Researcher: The target is the CRISPR-associated endoribonuclease Cas2: MAQGRKRYLVAYDIRDSKRLRKVHKTMLGYGWSMQYSVFICDLDVMELIAMKTELAEIIHHAEDSIAMIDIGDPSQRGSGCFQFMGAAIPLPTSGPVIL

The starting nanobody, numbered sequentially along its chain, is: EVQLVESGGGVVQPGGSLRLSCAASGFTFSDYLTYWYRQAAGIERELIASIGVTGLTTYVKSVKGRFTISRDNSENTMYLQMNSLRAEDTGLYYCAKKFGGKSFEDYLQRKDYFYWGQGTLVTVSS

Co-folded model of the target and the binder:
């Protein structure tokens, strides 16, 4: 399973509180939360299709939006591509911090 | 503590059927993407089927149409129904749960993506 995985940043804007909770619960099964509506997911192609299909069954296609950004191969990337400002999330120290 | 226990393996003739079970503790199957994998001797574990949070199922080409993944949320148990078994299906069968959750810190410290059971052996021989 680890072979062929890509790392995705998934961010969403869901306009209804009931749908938002369902999307959040679904995302907890596919990846790790950076913020309430922002996740890191390491997925192969089958997992990505499954996530997209499940999310499509929940969202309102005219009102809601989801962005999925391929940010590379997790076996070749550490935490150095992440930079944070403010409180709440501990910063990894594996590279220069640029704020 | 997350635990997964597989059962239902055995010896079967080609063309036969088996039903595997995976009992879980420490989590609820319906909250996570979960899987069946298998491993033949000397080969890396390979994915065979998955079931998502909404109940969406996926299968690799070699088992599609012969195997069915399902779950019973009231018993917190995942199943693999295996029909039309072939010698190539011989191996150790694992259920697995993908890591996920609210802690980005846990993600950064993890080197694996899954919790695994200990496996149940399926032997298909004439």

Modeller: All structures and outcomes here are computed predictions, untested by experiment.

Researcher: Suppose the binder takes Y59W, F99W and G101R. Its Tyr59 grazes target Met46, Phe99 rests on target Trp32, and Gly101 forms backbone hydrogen bonds with target Leu28, Gly31 and Ser33. What happens?

Modeller: Binding probably weakens, and no reliable pose emerges. Arginine may not fit where glycine lies against the target backbone, though any swap could contribute. The starting design remains the template, our best so far.

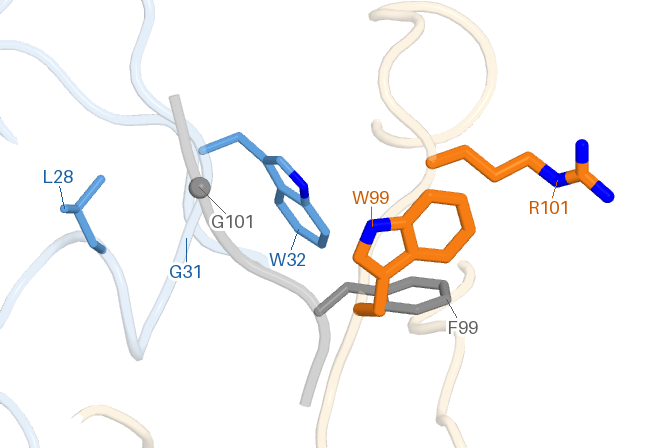
G101R and F99W overlaid on the earlier pose, with old side chains gray, new ones orange, and target Leu28, Gly31 and Trp32 blue. Only one of the repeated predictions is pictured each time, with dashes for its possible hydrogen bonds; only those that persist from model to model count as bonds in the text.

Researcher: Do G101N, S103A and Y107T gain or lose affinity? Besides Gly101's bonds, binder Ser103 brushes target Trp32 and Ser33, and Tyr107 contacts target Arg7, Trp32 and Ile40.

Modeller: They lose predicted affinity, with no dependable pose. Crowding at 101 or losing the ring at 107 could be responsible.

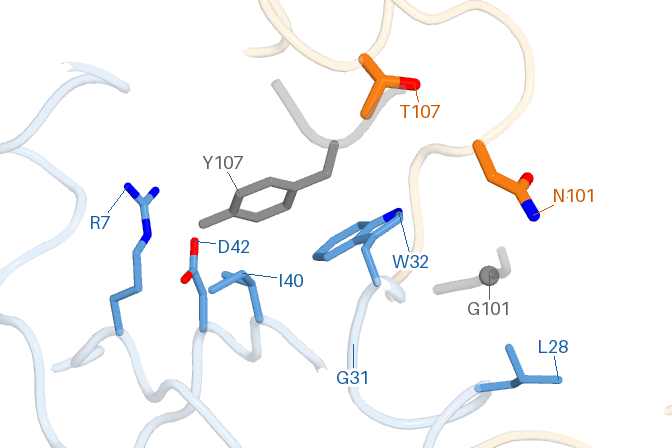
G101N and Y107T overlaid on the earlier pose near target Arg7, Leu28 and Trp32.

Researcher: Predict the consequence of T54G and G101P. Binder Thr54 hydrogen-bonds to target Glu54, and Gly101 to the target backbone.

Modeller: Probably weaker engagement, with the placement uncertain. Proline lacks a backbone hydrogen to donate, and glycine lacks threonine's hydroxyl. Every Gly101 replacement so far fares worse, though none comes alone.

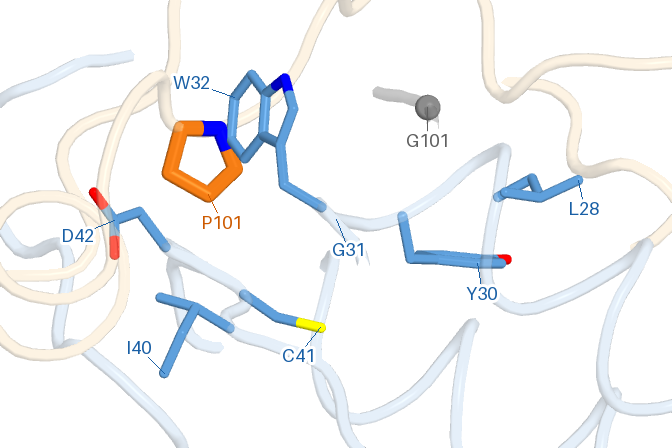
G101P overlaid on the earlier pose near target Leu28, Gly31 and Trp32.

Researcher: Does K98L with E105W outperform the template? Binder Lys98 bonds to target Glu47 and Asp42 but sits near positive Arg5; binder Glu105 touches target Pro90.

Modeller: Yes, by a large predicted margin, and this becomes the template. Leu98 meets target Tyr30, while Trp105 lies against target Ser79, Phe84, Leu91 and Pro92 and hydrogen-bonds to Pro90's backbone. Nonpolar burial and less repulsion plausibly outweigh losing Lys98's salt bridge and some Gly101 bonds, but the swaps share the credit.

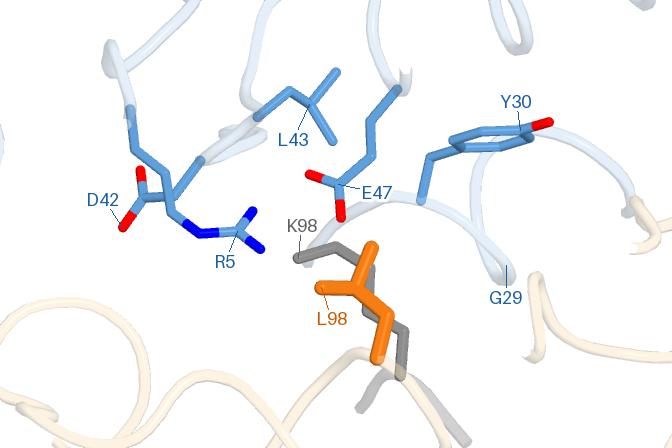
K98L beside target Arg5, Tyr30, Asp42 and Glu47.

Researcher: Before I order S103A with Y107L, does it hurt binding? Binder Ser103 grazes target Trp32; Tyr107 now contacts target Gly31, Trp32 and Ile40 and bonds to Asp42's backbone.

Modeller: Yes, predicted binding suffers. Ala103 still grazes, and Leu107 reaches similar neighbours without the hydrogen bond. Although Gly101 regains its bonds, this patch may prefer a flat ring.

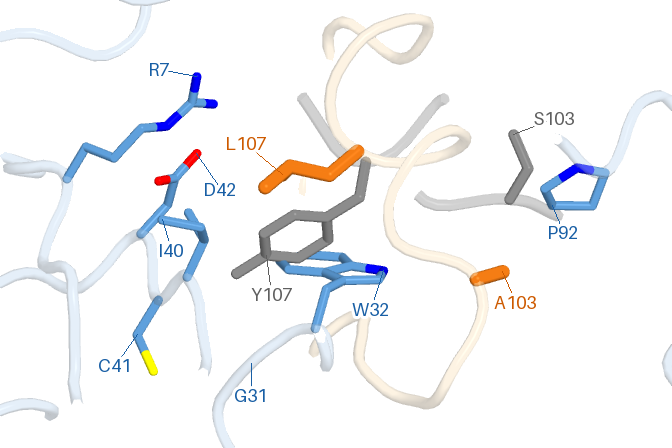
Y107L and S103A near target Arg7, Trp32, Ile40 and Asp42.

Researcher: Suppose we introduce L56Y and G100A. Binder Leu56 lies on target Ala50, Thr53 and Glu54, while Gly100 skims target Trp32.

Modeller: Binding likely improves, and both swaps enter the template. Tyr56 covers the same helical stretch, Ala100 settles against target Tyr30 and Gly31, and binder Gly55 gains a backbone bond to target Glu54. A snugger fit at either site could explain it.

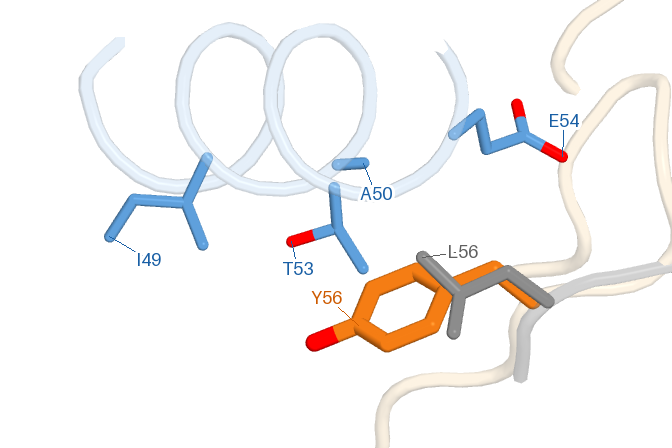
L56Y beside target Ala50, Thr53 and Glu54.

Researcher: Is affinity gained or lost with A100S and W105V? Binder Ala100 touches target Tyr30 and Gly31; Trp105 currently touches target Ser79, Pro92 and Val97.

Modeller: Neither, by prediction, so the template stays. Ser100 only brushes target Trp32, and Val105 keeps target Pro92. The reduced contact doesn't explain the tie, but tryptophan seems dispensable here.

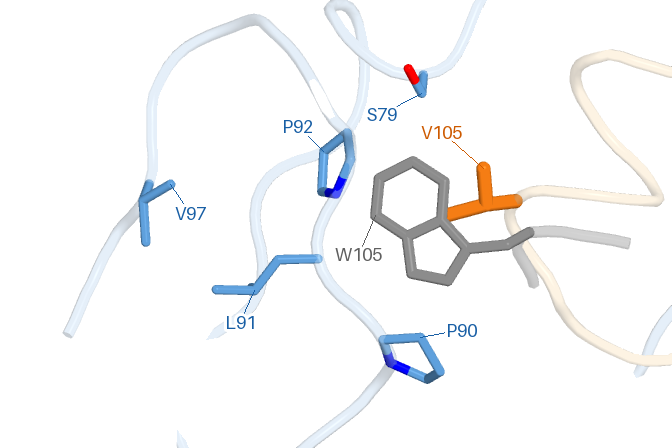
W105V near target Ser79, Pro92 and Val97.

Researcher: What do G52H and L108W mean for engagement? Binder Gly52 scarcely meets target Tyr30 and Glu54, and Leu108 leans on target Ser79 and Phe82.

Modeller: Probably much weaker engagement. There is no trustworthy pose to inspect, but both swaps add bulk where room may be limited.

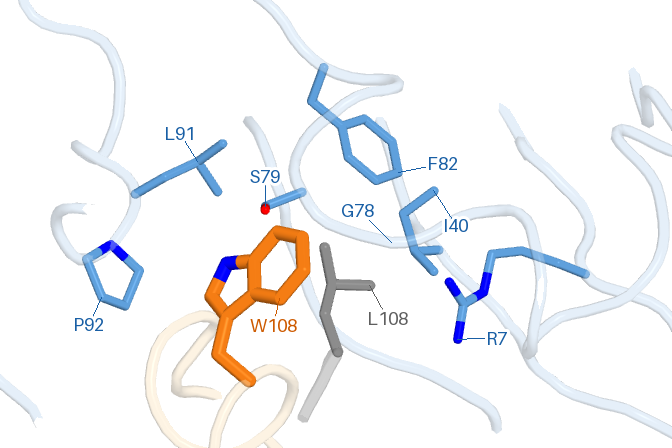
L108W near target Ser79, Phe82 and Pro92.

Researcher: Does V53K with T58L beat the template? Binder Val53 touches target Thr26 and bonds through its backbone to target Glu54; Thr58 grazes target Met46.

Modeller: No, it is predicted to underperform badly, without a settled pose. Lysine may be too long for valine's place, or be repelled by nearby target Lys22 and Lys25.

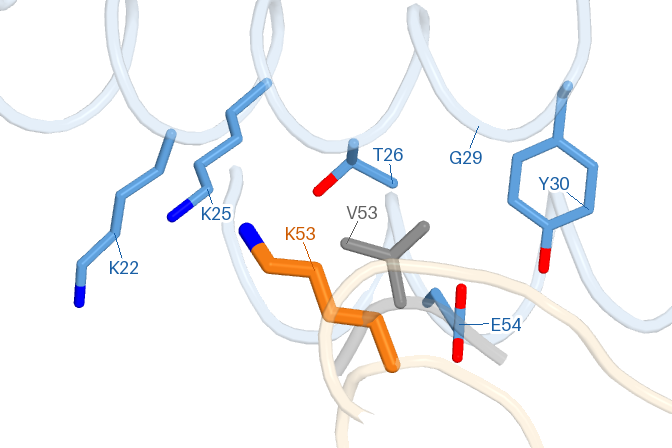
V53K near target Lys22, Lys25, Thr26 and Glu54.

Researcher: Before I order V53K with R110N, would that hurt? Binder Val53 sits on target Thr26, and Arg110 forms a salt bridge with target Asp42, near target Arg7.

Modeller: Yes, expected binding suffers greatly, again with no clear pose. The shared lysine is the natural suspect, though removing the salt bridge may also cost.

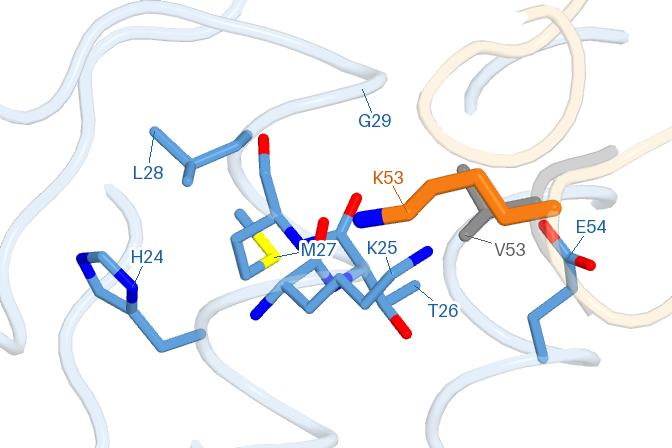
V53K overlaid on the earlier pose near target Lys25, Thr26 and Glu54.

Researcher: Suppose D31T and Y35W go in. Binder Asp31 pairs with target Lys25, and Tyr35 hydrogen-bonds to target Glu47.

Modeller: Binding probably weakens sharply. Thr31 merely skims target Leu28 and Gly29, and Trp35 touches Glu47 without bonding. Losing both polar links is the likely cause.

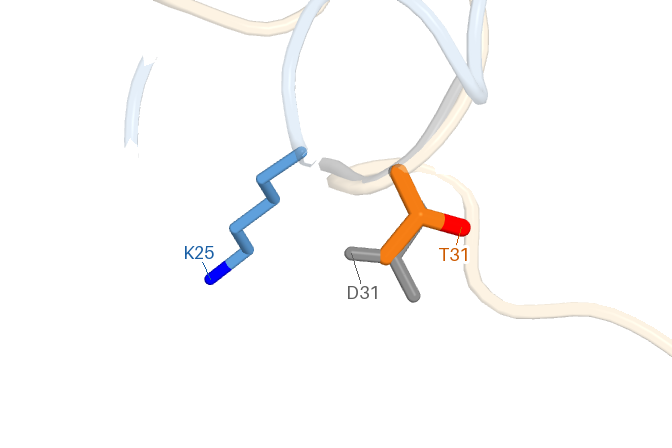
D31T beside target Lys25.

Researcher: Does D31T with L33H gain or lose affinity? Alongside Asp31's salt bridge, binder Leu33 contacts target Tyr30 and Glu47 and bonds to Gly29's backbone.

Modeller: It loses a great deal of predicted affinity. His33 still meets Tyr30 and Glu47, but the backbone bond and salt bridge disappear. Both D31T variants point to that charge pair mattering, although neither isolates it.

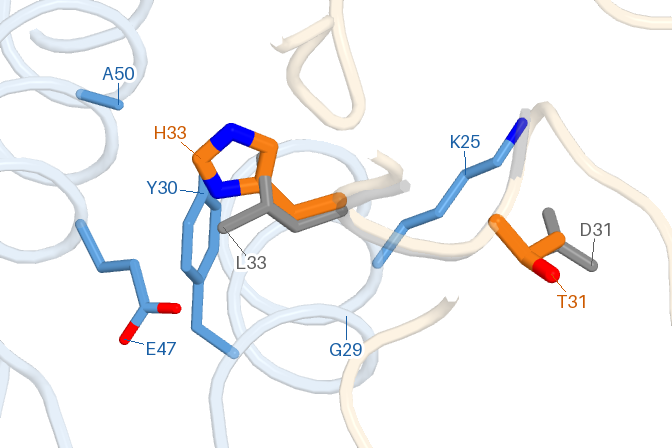
L33H and D31T near target Lys25, Gly29, Tyr30 and Glu47.

Researcher: Predict the effect of V53L and S103D. Binder Val53 contacts target Thr26 and Glu54, while Ser103 brushes target Trp32.

Modeller: Probably far weaker engagement. Leu53 adds target Gly29 and Tyr30, Asp103 still hardly touches, and binder Gly55 loses its bond to Glu54 as binder Thr54 gains one to target Glu57. These contacts don't explain so large a drop.

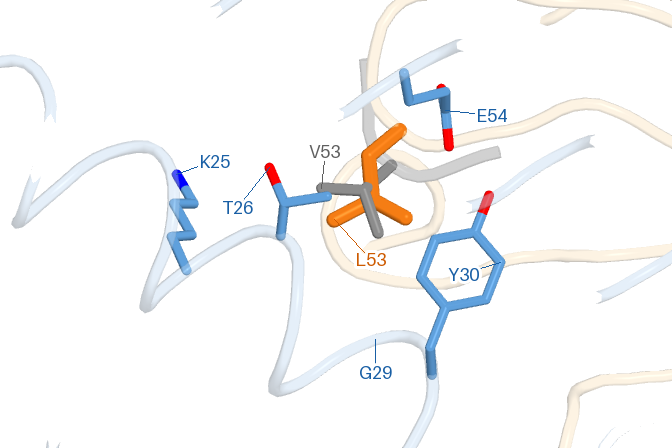
V53L beside target Thr26, Gly29, Tyr30 and Glu54.

Researcher: Do Y56T, F99A and Y107F outperform the template? Binder Tyr56 covers target Ala50, Thr53 and Glu54; Phe99 now lacks a steady partner; Tyr107 contacts target Gly31, Trp32, Ile40 and Asp42.

Modeller: Yes, in the predictions, and all three join the template. Thr56 bonds to target Glu54 through side chain and backbone, Ala99's backbone bonds to target Trp32, and Phe107 nestles among target Arg7, Trp32, Ile40 and Phe82. Binder Gly101 also regains target Ser33. Together, the smaller side chains may let the loops sit closer.

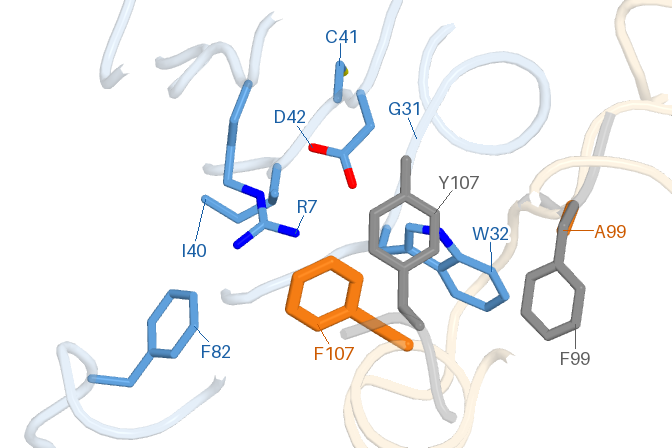
Y107F and F99A near target Arg7, Trp32, Ile40 and Phe82.

Researcher: Before S30A and F107W go on the order sheet, do they hurt? Binder Ser30's backbone bonds to target Lys25, and Phe107 occupies that Trp32 patch.

Modeller: Yes, modelled binding suffers heavily. Trp107 keeps its neighbours and adds a bond to target Asp42, but binder Ala30 and Ala99 lose their contacts, and Gly101 releases target Leu28. The larger ring may displace the loop, though S30A could contribute too.

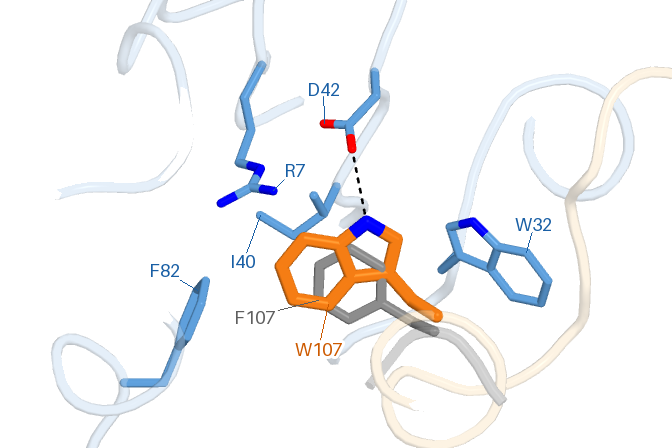
F107W among target Arg7, Trp32, Ile40, Asp42 and Phe82.

Researcher: Suppose we make A100T and F114K. Binder Ala100 lies along target Gly29, Tyr30 and Gly31, and Phe114 rests on target Arg5.

Modeller: Probably little change, so the template stands. Thr100 adds a bond to target Leu28's backbone, and Lys114 pairs with target Glu47 but approaches Arg5. That repulsion and contacts lost elsewhere may cancel the gains.

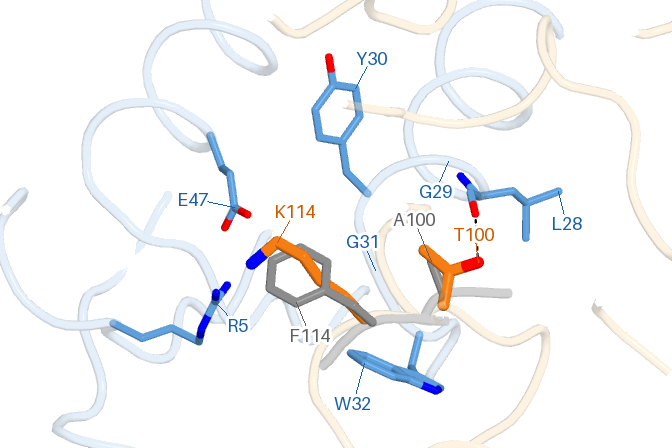
A100T and F114K near target Arg5, Leu28, Tyr30 and Glu47.

Researcher: Would Y32W, T58K and Y113P gain or lose affinity? Binder Tyr32 touches target Gly29, Thr58 skims target Met46 and Ala50, and Tyr113 lies against target Arg5 and Asp42.

Modeller: A large loss is predicted, with no credible pose to show why. Extra bulk, a new charge or proline's backbone constraint could each interfere.

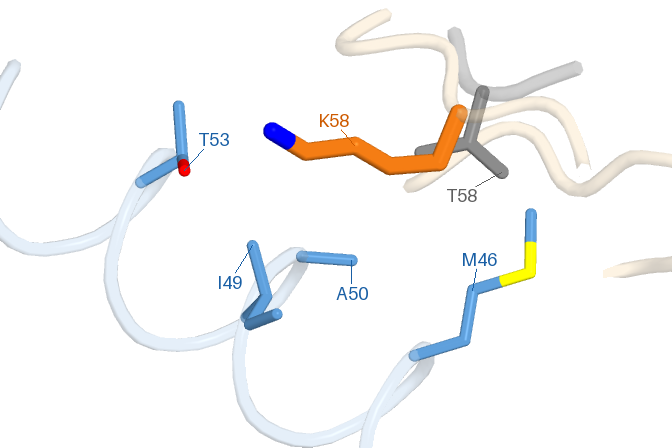
T58K near target Met46, Ile49, Ala50 and Thr53.

Researcher: What follows for engagement from G52Y and T54Y? Binder Gly52 grazes target Tyr30 and Glu54; binder Thr54 hydrogen-bonds to target Glu54 and Glu57.

Modeller: Probably weaker engagement. Tyr52 reaches target Ala50, Thr53 and Glu54, but Tyr54 lacks threonine's side-chain bonds, and binder Ser30, Leu33 and Val53 each lose a contact. The rings may push the neighbouring loops out of position.

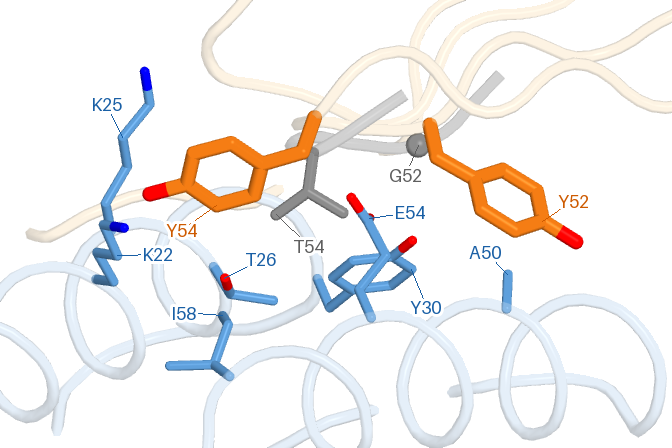
T54Y and G52Y near target Thr26, Tyr30, Ala50 and Glu54.

Researcher: Which design is best overall?

Modeller: The template from step 14, predicted to bind far better than the start. It carries L56T, K98L, F99A, G100A, E105W and Y107F: EVQLVESGGGVVQPGGSLRLSCAASGFTFSDYLTYWYRQAAGIERELIASIGVTGTTTYVKSVKGRFTISRDNSENTMYLQMNSLRAEDTGLYYCAKLAAGKSFWDFLQRKDYFYWGQGTLVTVSS

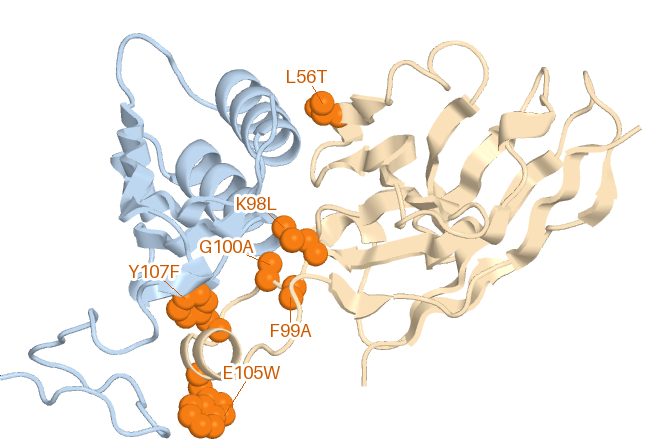
The final complex, with the target pale blue, the binder pale orange and side chains that differ from the start as orange spheres.

Researcher: What does this target want from a binder?

Modeller: Since the swaps come in groups, single-position preferences are inferences. In CDR1 and CDR2, the predictions favor polar partners for the target's charged helices: binder Asp31 for target Lys25, Tyr35 for target Glu47, and threonines at 54 and 56 for target Glu54. Nearby, they favor keeping binder Leu33, Gly52 and Val53.

In CDR3, they favor nonpolar Leu98 against target Tyr30, small residues at 99 and 100, and Gly101 bonded to the target backbone. Phenylalanine at 107 suits the patch around target Trp32, Ile40 and Phe82, while binder Phe104, never swapped, covers adjoining nonpolar surface. Position 105 appears to accept tryptophan or valine.

They disfavor bulk at binder positions 52 and 101, lysine at 53, tryptophan or a nonaromatic residue at 107, and giving up established polar bonds for extra contact.